The binder covered a helical surface of its target, a DUF3574 domain-containing protein from Bacteroidota, where a patch of aromatic and aliphatic side chains was bordered by glutamines, serines and arginines.

Target sequence: MKKNIYRILPVLFCIALASCATYQRSDLFFGRDIPDGGQVSEQQWKAFSDSVISHFFPEGYTEWNADGRWKDTKTKVTITEPTKVATFFGKPSKQRDVALDSIAQLYIRRFRQQSVLRSDSKTNVQFISKTQ

Starting minibinder, 93 residues: GIQLTEADARQLQAAVDESGGDLDALERILDEKLGPMLAAKARAAGLNEAGDADAALAPVEDPKDPSKELTLFIYIVRQADGSFEYTLLLLQQ

The two are predicted to dock like this:
Amino acid sequence: MKKNIYRILPVLFCIALASCATYQRSDLFFGRDIPDGGQVSEQQWKAFSDSVISHFFPEGYTEWNADGRWKDTKTKVTITEPTKVATFFGKPSKQRDVALDSIAQLYIRRFRQQSVLRSDSKTNVQFISKTQ
Amino acid sequence: GIQLTEADARQLQAAVDESGGDLDALERILDEKLGPMLAAKARAAGLNEAGDADAALAPVEDPKDPSKELTLFIYIVRQADGSFEYTLLLLQQ
């Protein structure tokens, strides 16, 4: 009687499903040029980060400075825009997607932007703790 | 955060209902009708200098489906002239 083979298959299936859970890295790119002049200042960024981003991600996030660069297709001039980037690690979920979209939409409305670039990638995350 | 009373929440609910959930309409209604209340709450929360900012949150019923609860997110920023600007989002749960 070779019945053991059919019982192993369901167990392996359950294990495979559990092992598919992964972390996601998400980056939001916040261009700081404002239409009709000016830029999002460091003070304005800090207020937005502390009040809006921290509301959705009280567990924490990382932010850093960057420059966006592209060539204007009409003028052929390279445009450089100071940019804030916020990086978020977490497990994929509808609630996480809503949080990221809400941050982007509030920034777009507040600073009259056309868009906020979002980049997602699968990743592994580990907090390395002090050994005992 | 900016603290809101039950009376404040009722005023915000009425504004959401009048707007039909349209954020641009809601922004106009807040500016026209609830500016003094929001300004008072912002000052009480310590928004005393230009660039000071905080958020107020209120649970509101969806005007298109009162059985659904939304969160009205109000980002409030003090301007150089002492006025406040509001940026709004309705969050679905």

At the start, binder Phe73, Tyr75, Leu89 and Leu91 projected from the second and third strands onto the patch formed by target Phe48, Val52, Phe56 and Leu106. From the binder's second helix, Asp24 and Glu27 formed salt bridges with target Arg109. All structures and outcomes here were computed, and none was measured. Each trial was made on, and compared with, the best design so far, called the baseline.

The first edit, p.Gly51Asn, was predicted to leave binding essentially unchanged. In the binder's first strand, glycine had only grazed target Gln43 and Ala47. Asparagine lay against Gln43 and hydrogen-bonded to it, while binder Glu85 gained a salt bridge to target Arg110. Exposed polar contacts often do little more than replace water, which may explain the result. The edit was not kept.

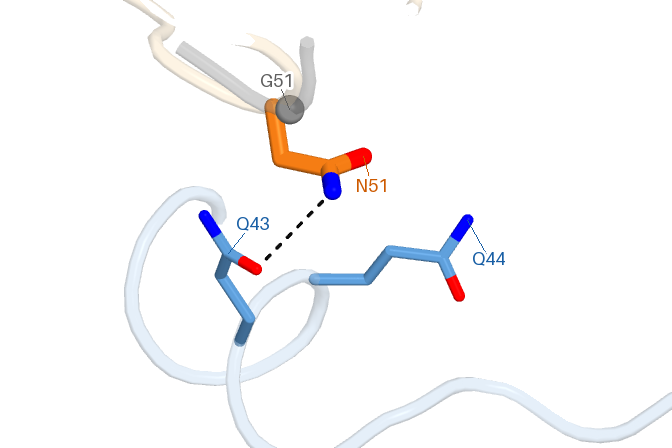
The p.Gly51Asn edit beside target Gln43 and Gln44, with the old side chain gray, the new one orange and target residues blue. The close-ups each come from a single predicted structure, whose polar contacts are dashed; only those that persist from model to model count as bonds in the text.

The pair p.Val77Glu/p.Thr87Asp was predicted to strengthen binding and became the baseline. Binder Val77, on the second strand, had scarcely reached target Arg110, whereas glutamate formed a salt bridge with it and a hydrogen bond with target Gln44. On the third strand, Asp87 kept threonine's contact with Arg110 but lost that with Arg109. Charge pairing was a plausible source of the gain, although this trial alone could not separate the edits.

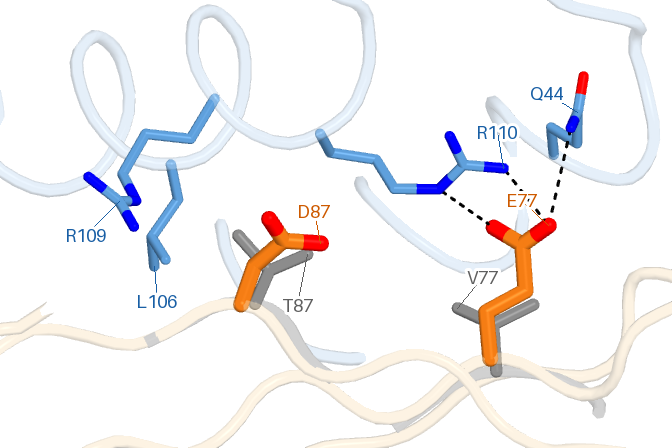
The p.Val77Glu/p.Thr87Asp edits with target Gln44, Leu106, Arg109 and Arg110.

With p.Asp87Gln, binding was predicted to weaken sharply, and the baseline stood. Aspartate had rested against target Arg110, but the glutamine variant could not be placed reliably on the target. A longer, uncharged side chain may have fitted poorly beside the arginine.

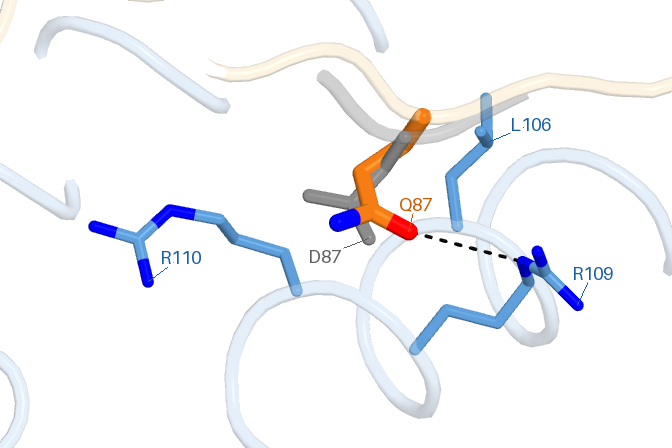
The p.Asp87Gln edit with target Leu106, Arg109 and Arg110.

In the first strand, p.Asp52Leu/p.Asp54Arg was predicted to be severely damaging and was dropped. Binder Asp52 had hydrogen-bonded to target Gln43, and Asp54 had brushed target Ser51. No dependable complex emerged afterwards. Losing the hydrogen bond or adding positive charge against an arginine-bearing site could each have contributed.

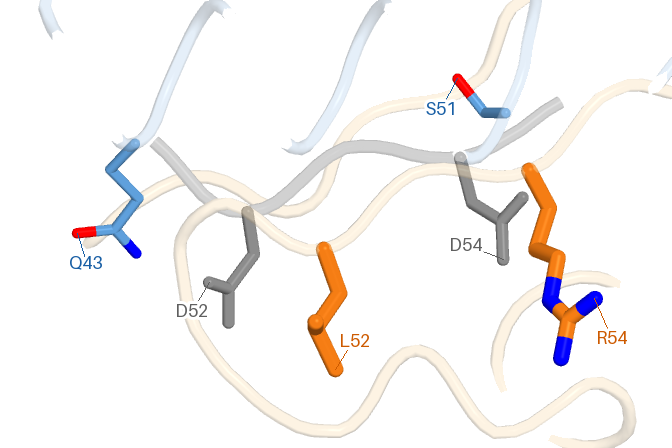
The p.Asp52Leu/p.Asp54Arg edits with target Gln43 and Ser51.

The edit p.Tyr75Ile was expected to hurt greatly, so tyrosine stayed. It had lain against target Phe48, Val52 and Arg110 and hydrogen-bonded to the Phe48 backbone. With isoleucine, the binder's placement was uncertain. A short, branched side chain presumably could not match the reach of the ring and its hydroxyl.

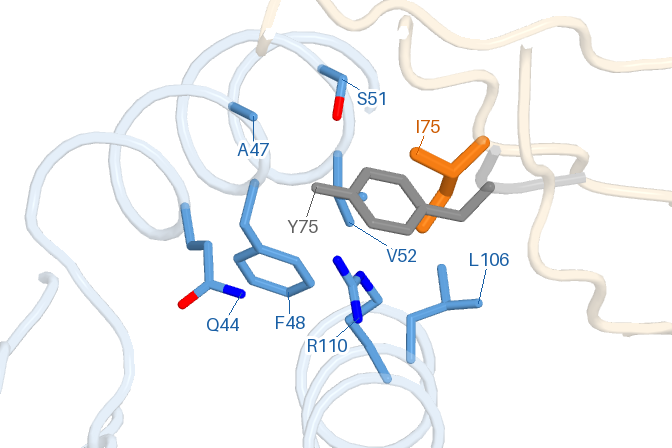
The p.Tyr75Ile edit amid target residues including Phe48, Val52, Leu106 and Arg110.

At the same position, p.Tyr75Phe was predicted to impair binding severely and was also set aside. Phenylalanine retained the ring but lacked the hydroxyl, suggesting that the bond to the target Phe48 backbone mattered in this baseline. The modelled complex was too uncertain to show what contacts remained.

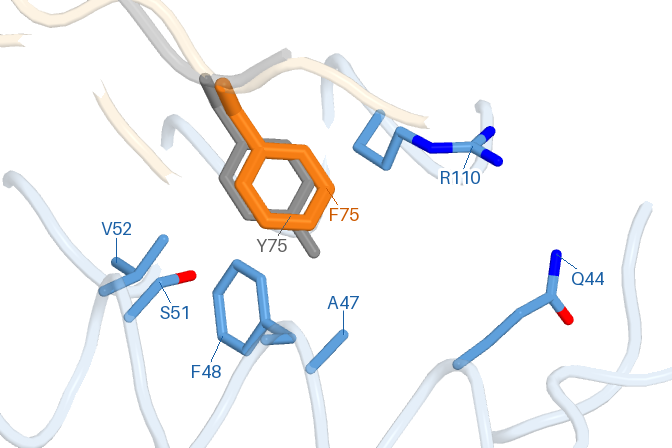
The p.Tyr75Phe edit near target Phe48, Ser51, Val52 and Arg110.

Weaker binding was predicted for p.Asp54Asn, which was not retained. Both side chains made only marginal contact with target Ser51, so the contacts did not explain the loss. A longer-range benefit of negative charge would fit both this result and the earlier pair that put arginine here.

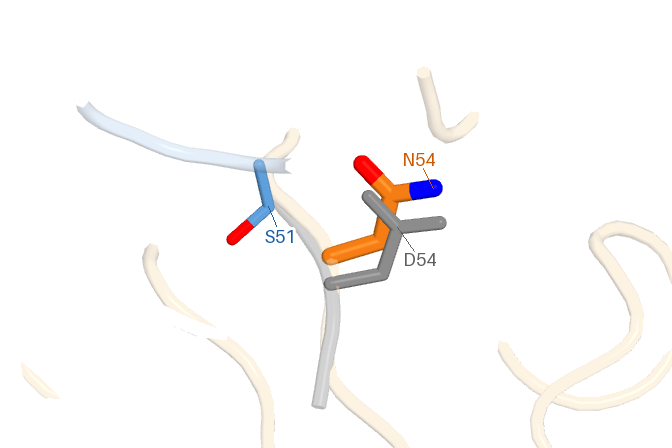
The p.Asp54Asn edit beside target Ser51.

The reversion p.Asp87Thr was predicted to improve binding and was carried forward. Threonine lay against both target Arg109 and Arg110, where aspartate had met only Arg110. Small, branched and well suited to a strand, it probably fitted here better than either aspartate or glutamine. The new baseline differed from the start only by p.Val77Glu, so that edit could now be credited with the earlier gain.

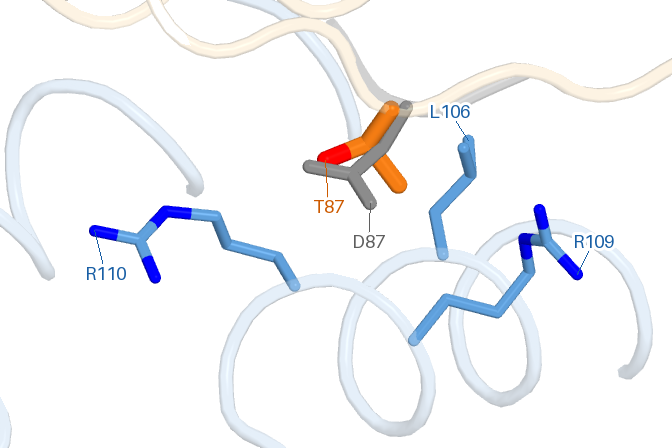
The p.Asp87Thr edit with target Leu106, Arg109 and Arg110.

On this baseline, p.Tyr75Leu was expected to hurt and was discarded. Leucine still touched target Val52 and Arg110 but gave up both the packing and the hydrogen bond at Phe48. Bonds from binder Asp52 to target Gln43 and from binder Glu77 to target Gln44 also disappeared. Leucine appeared to fill only part of the tyrosine's site.

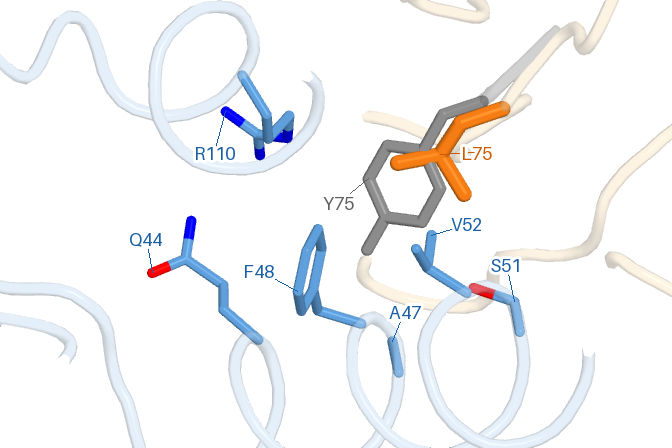
The p.Tyr75Leu edit near target Gln44, Phe48, Val52 and Arg110.

Together, p.Phe73Leu/p.Tyr75Phe were predicted to impair binding, and neither was kept. Binder Leu73 held on to target Phe56 and Leu106 but lost Val52 and His55. Binder Phe75 preserved the ring contacts and added Leu106, without the hydrogen bond to target Phe48. Elsewhere, binder Ala53, Glu77 and Thr87 gained packing, while Asp52, Glu77 and Glu85 lost polar links to target Gln43, Gln44 and Arg110, respectively. The added packing apparently did not make up for the losses.

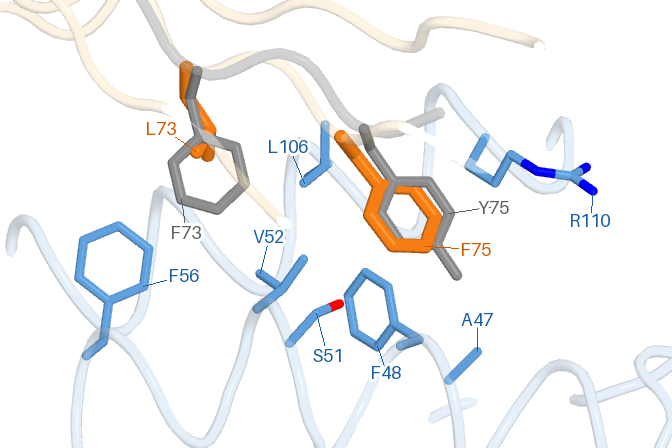
The p.Phe73Leu/p.Tyr75Phe edits near target Phe48, Val52, Phe56 and Leu106.

The combination p.Ala55Ser/p.Glu85Tyr was predicted to be damaging and went no further. Binder position 55 stayed at the fringe of target Ser51, while Tyr85 replaced a salt bridge to target Arg110 with simple packing. Binder Tyr75 and Leu89 picked up target Ser51 and Gln105, respectively, and binder Asp52 lost its bond to Gln43. The cost could not be assigned to either edit alone.

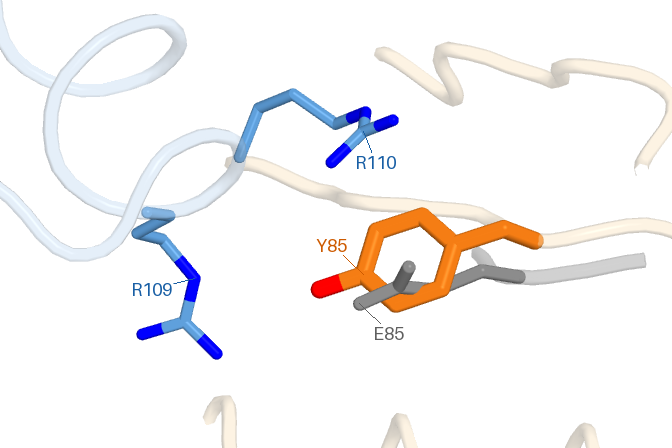
The p.Glu85Tyr edit with target Arg109 and Arg110.

On the third strand, p.Leu91Ile was predicted to strengthen binding greatly and entered the baseline. Isoleucine kept leucine's contact with target Phe56 and also reached Ser102. The backbone of binder Ala53 gained a hydrogen bond to target Ser51, and binder Tyr75 and Leu89 met target Ser51 and Gln105, although the bonds from binder Asp52 and Glu77 to the target glutamines were lost. Branching next to the backbone tends to favor strands, and may have seated the whole sheet better against the helices.

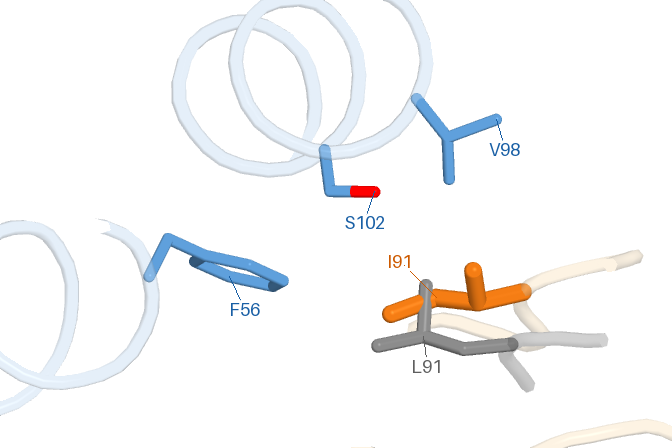
The p.Leu91Ile edit with target Phe56, Val98 and Ser102.

Repeated with Ile91 in place, p.Tyr75Leu was predicted to be tolerated, though it was not adopted. Tyrosine had touched target Ala47, Phe48, Ser51, Val52 and Arg110, and leucine retained only Val52. The hydrogen bond to Phe48 went too, as did the one from binder Ala53 to target Ser51. These losses did not account for the neutral result, but better seating around Ile91 may have reduced the dependence on tyrosine.

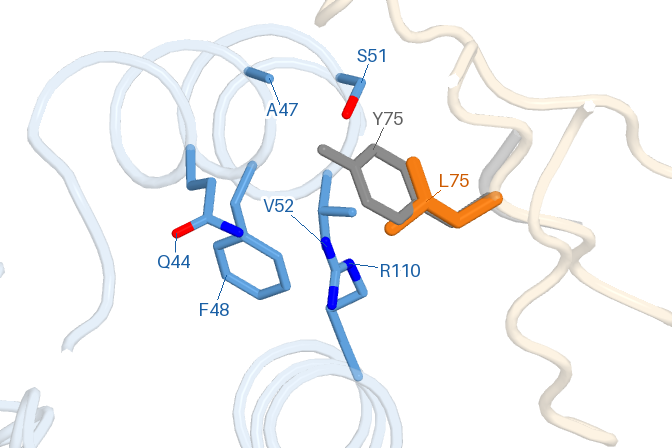
The p.Tyr75Leu edit near target Ala47, Phe48, Ser51, Val52 and Arg110.

Little change in binding was expected from p.Phe73Leu alone, and phenylalanine remained. Leucine again kept target Phe56 and Leu106 while losing Val52 and His55. Binder Tyr75 traded target Ala47 and Ser51 for Leu106, which binder Thr87 also reached. Binder Glu77 regained its bond to target Gln44 as Ala53 lost its own to Ser51. The neighbors seemed to compensate for the smaller side chain.

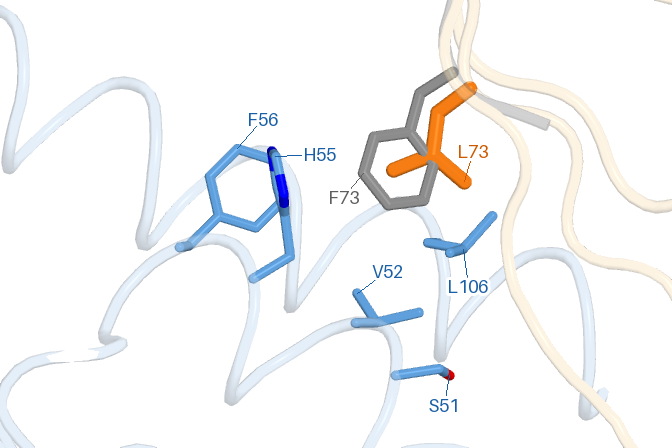
The p.Phe73Leu edit near target Val52, His55, Phe56 and Leu106.

The pair p.Ala50Gln/p.Ala53Gln was predicted to weaken binding markedly and was rejected. The alanines, in a binder loop and the first strand, had made backbone hydrogen bonds to target Gln43 and Ser51. Both bonds vanished: Gln50 hardly reached Gln43, and Gln53 leaned on target Ala47 and Ser51. Binder Tyr75 also lost packing against Ala47 and Phe48. One or both larger side chains probably held this edge of the binder away from the helix.

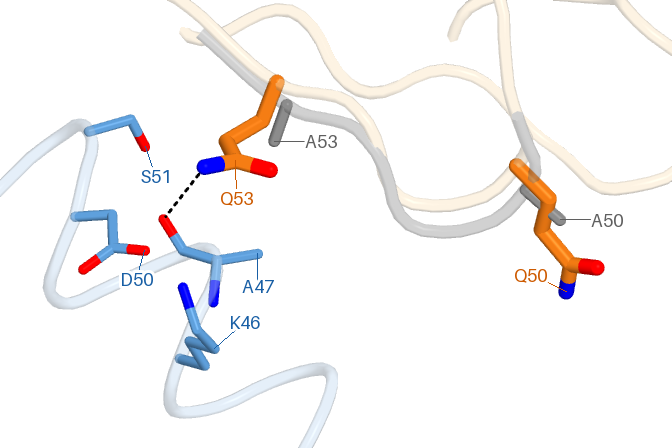
The p.Ala50Gln/p.Ala53Gln edits with target Lys46, Ala47, Asp50 and Ser51.

The edit p.Leu88Pro was predicted to be advantageous and joined the baseline. Leucine and proline alike only skimmed target Leu106 and Arg109, while binder Glu85 gained packing against target Arg110. Proline often disrupts strands, but here it may have fixed a useful local backbone shape. Its own contacts offered no explanation.

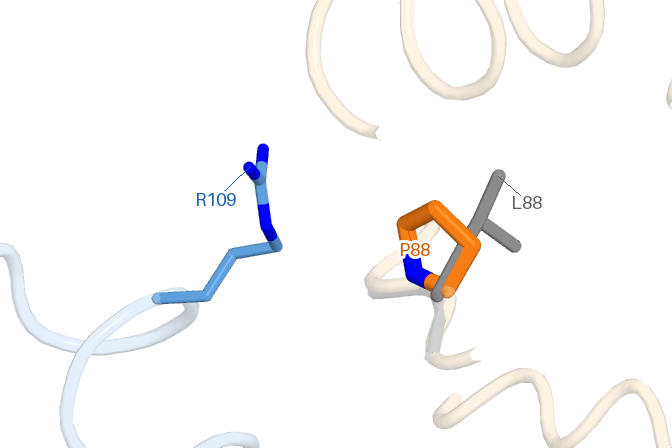
The p.Leu88Pro edit beside target Arg109.

Shortening a third-strand side chain through p.Glu85Ala was expected neither to help nor to hurt, and the baseline was unchanged. Glutamate had lain along target Arg110 and formed a salt bridge with it, whereas alanine made no lasting contact. The bridge was perhaps dispensable because binder Glu77 paired with the same arginine.

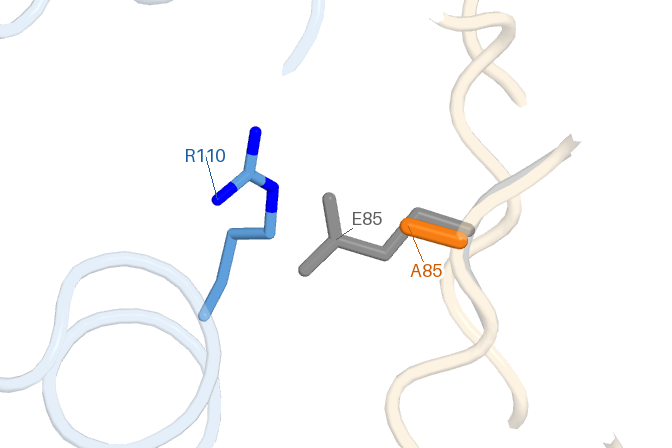
The p.Glu85Ala edit beside target Arg110.

For p.Gly51Pro/p.Gln92Glu, predicted binding stayed about level, and the edits were not carried forward. Binder Pro51 met target Gln43 more fully than glycine had, while loop position 92 remained on the margin of target Val98. Binder Ala53 gained contact with target Ala47, but the backbone bonds from Ala50 and Ala53 were lost, along with the contact between binder Tyr75 and target Ser51. Loss of those bonds alone therefore seemed insufficient to explain the earlier glutamine result.

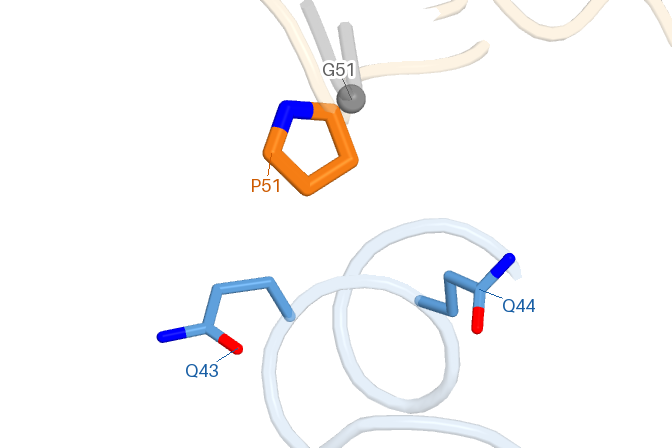
The p.Gly51Pro edit with target Gln43 and Gln44.

In the binder's second helix, p.Leu23Val/p.Glu27Asp was predicted to be tolerated, without displacing the baseline. Valine still touched target Arg109, aspartate preserved the salt bridge to it, and the backbone of binder Pro88 gained a hydrogen bond to it. The flexible arginine could presumably accommodate shorter partners of similar chemistry.

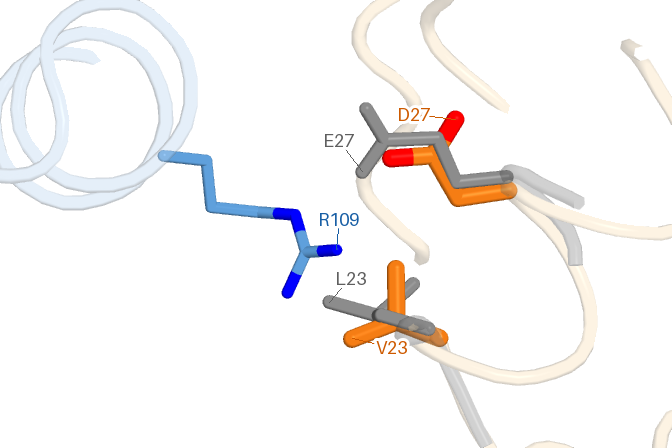
The p.Leu23Val/p.Glu27Asp edits beside target Arg109.

The best design overall carried p.Val77Glu/p.Leu88Pro/p.Leu91Ile. It was predicted to bind far better than the start, with a confidently modelled interface.

Final sequence: GIQLTEADARQLQAAVDESGGDLDALERILDEKLGPMLAAKARAAGLNEAGDADAALAPVEDPKDPSKELTLFIYIERQADGSFEYTPLLIQQ

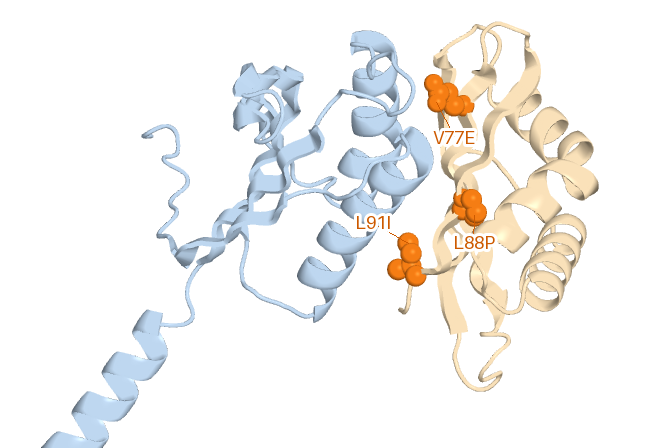
The whole final complex, with the target pale blue, the binder pale orange and side chains that differ from the start as orange spheres.

Against this target, the predictions favored a hydrophobic sheet face, made of binder positions 73, 75, 89 and 91, over target Phe48, Val52, Phe56 and Leu106. Isoleucine at 91 gave the largest gain. Tyrosine was the safest choice at 75, supplying both a ring and a hydrogen bond to the target backbone, and leucine matched it only once Ile91 was present. In that setting, position 73 accepted either phenylalanine or leucine.

Around target Arg109 and Arg110, the predictions favored a binder with glutamate at 77, threonine at 87 and proline at 88. They allowed shorter side chains of like chemistry at 23 and 27, and alanine at 85. They argued against aspartate and especially glutamine at 87, against removing the negative charge at 54, and against enlarging both alanines at 50 and 53, where the binder's backbone ran close to the target helix.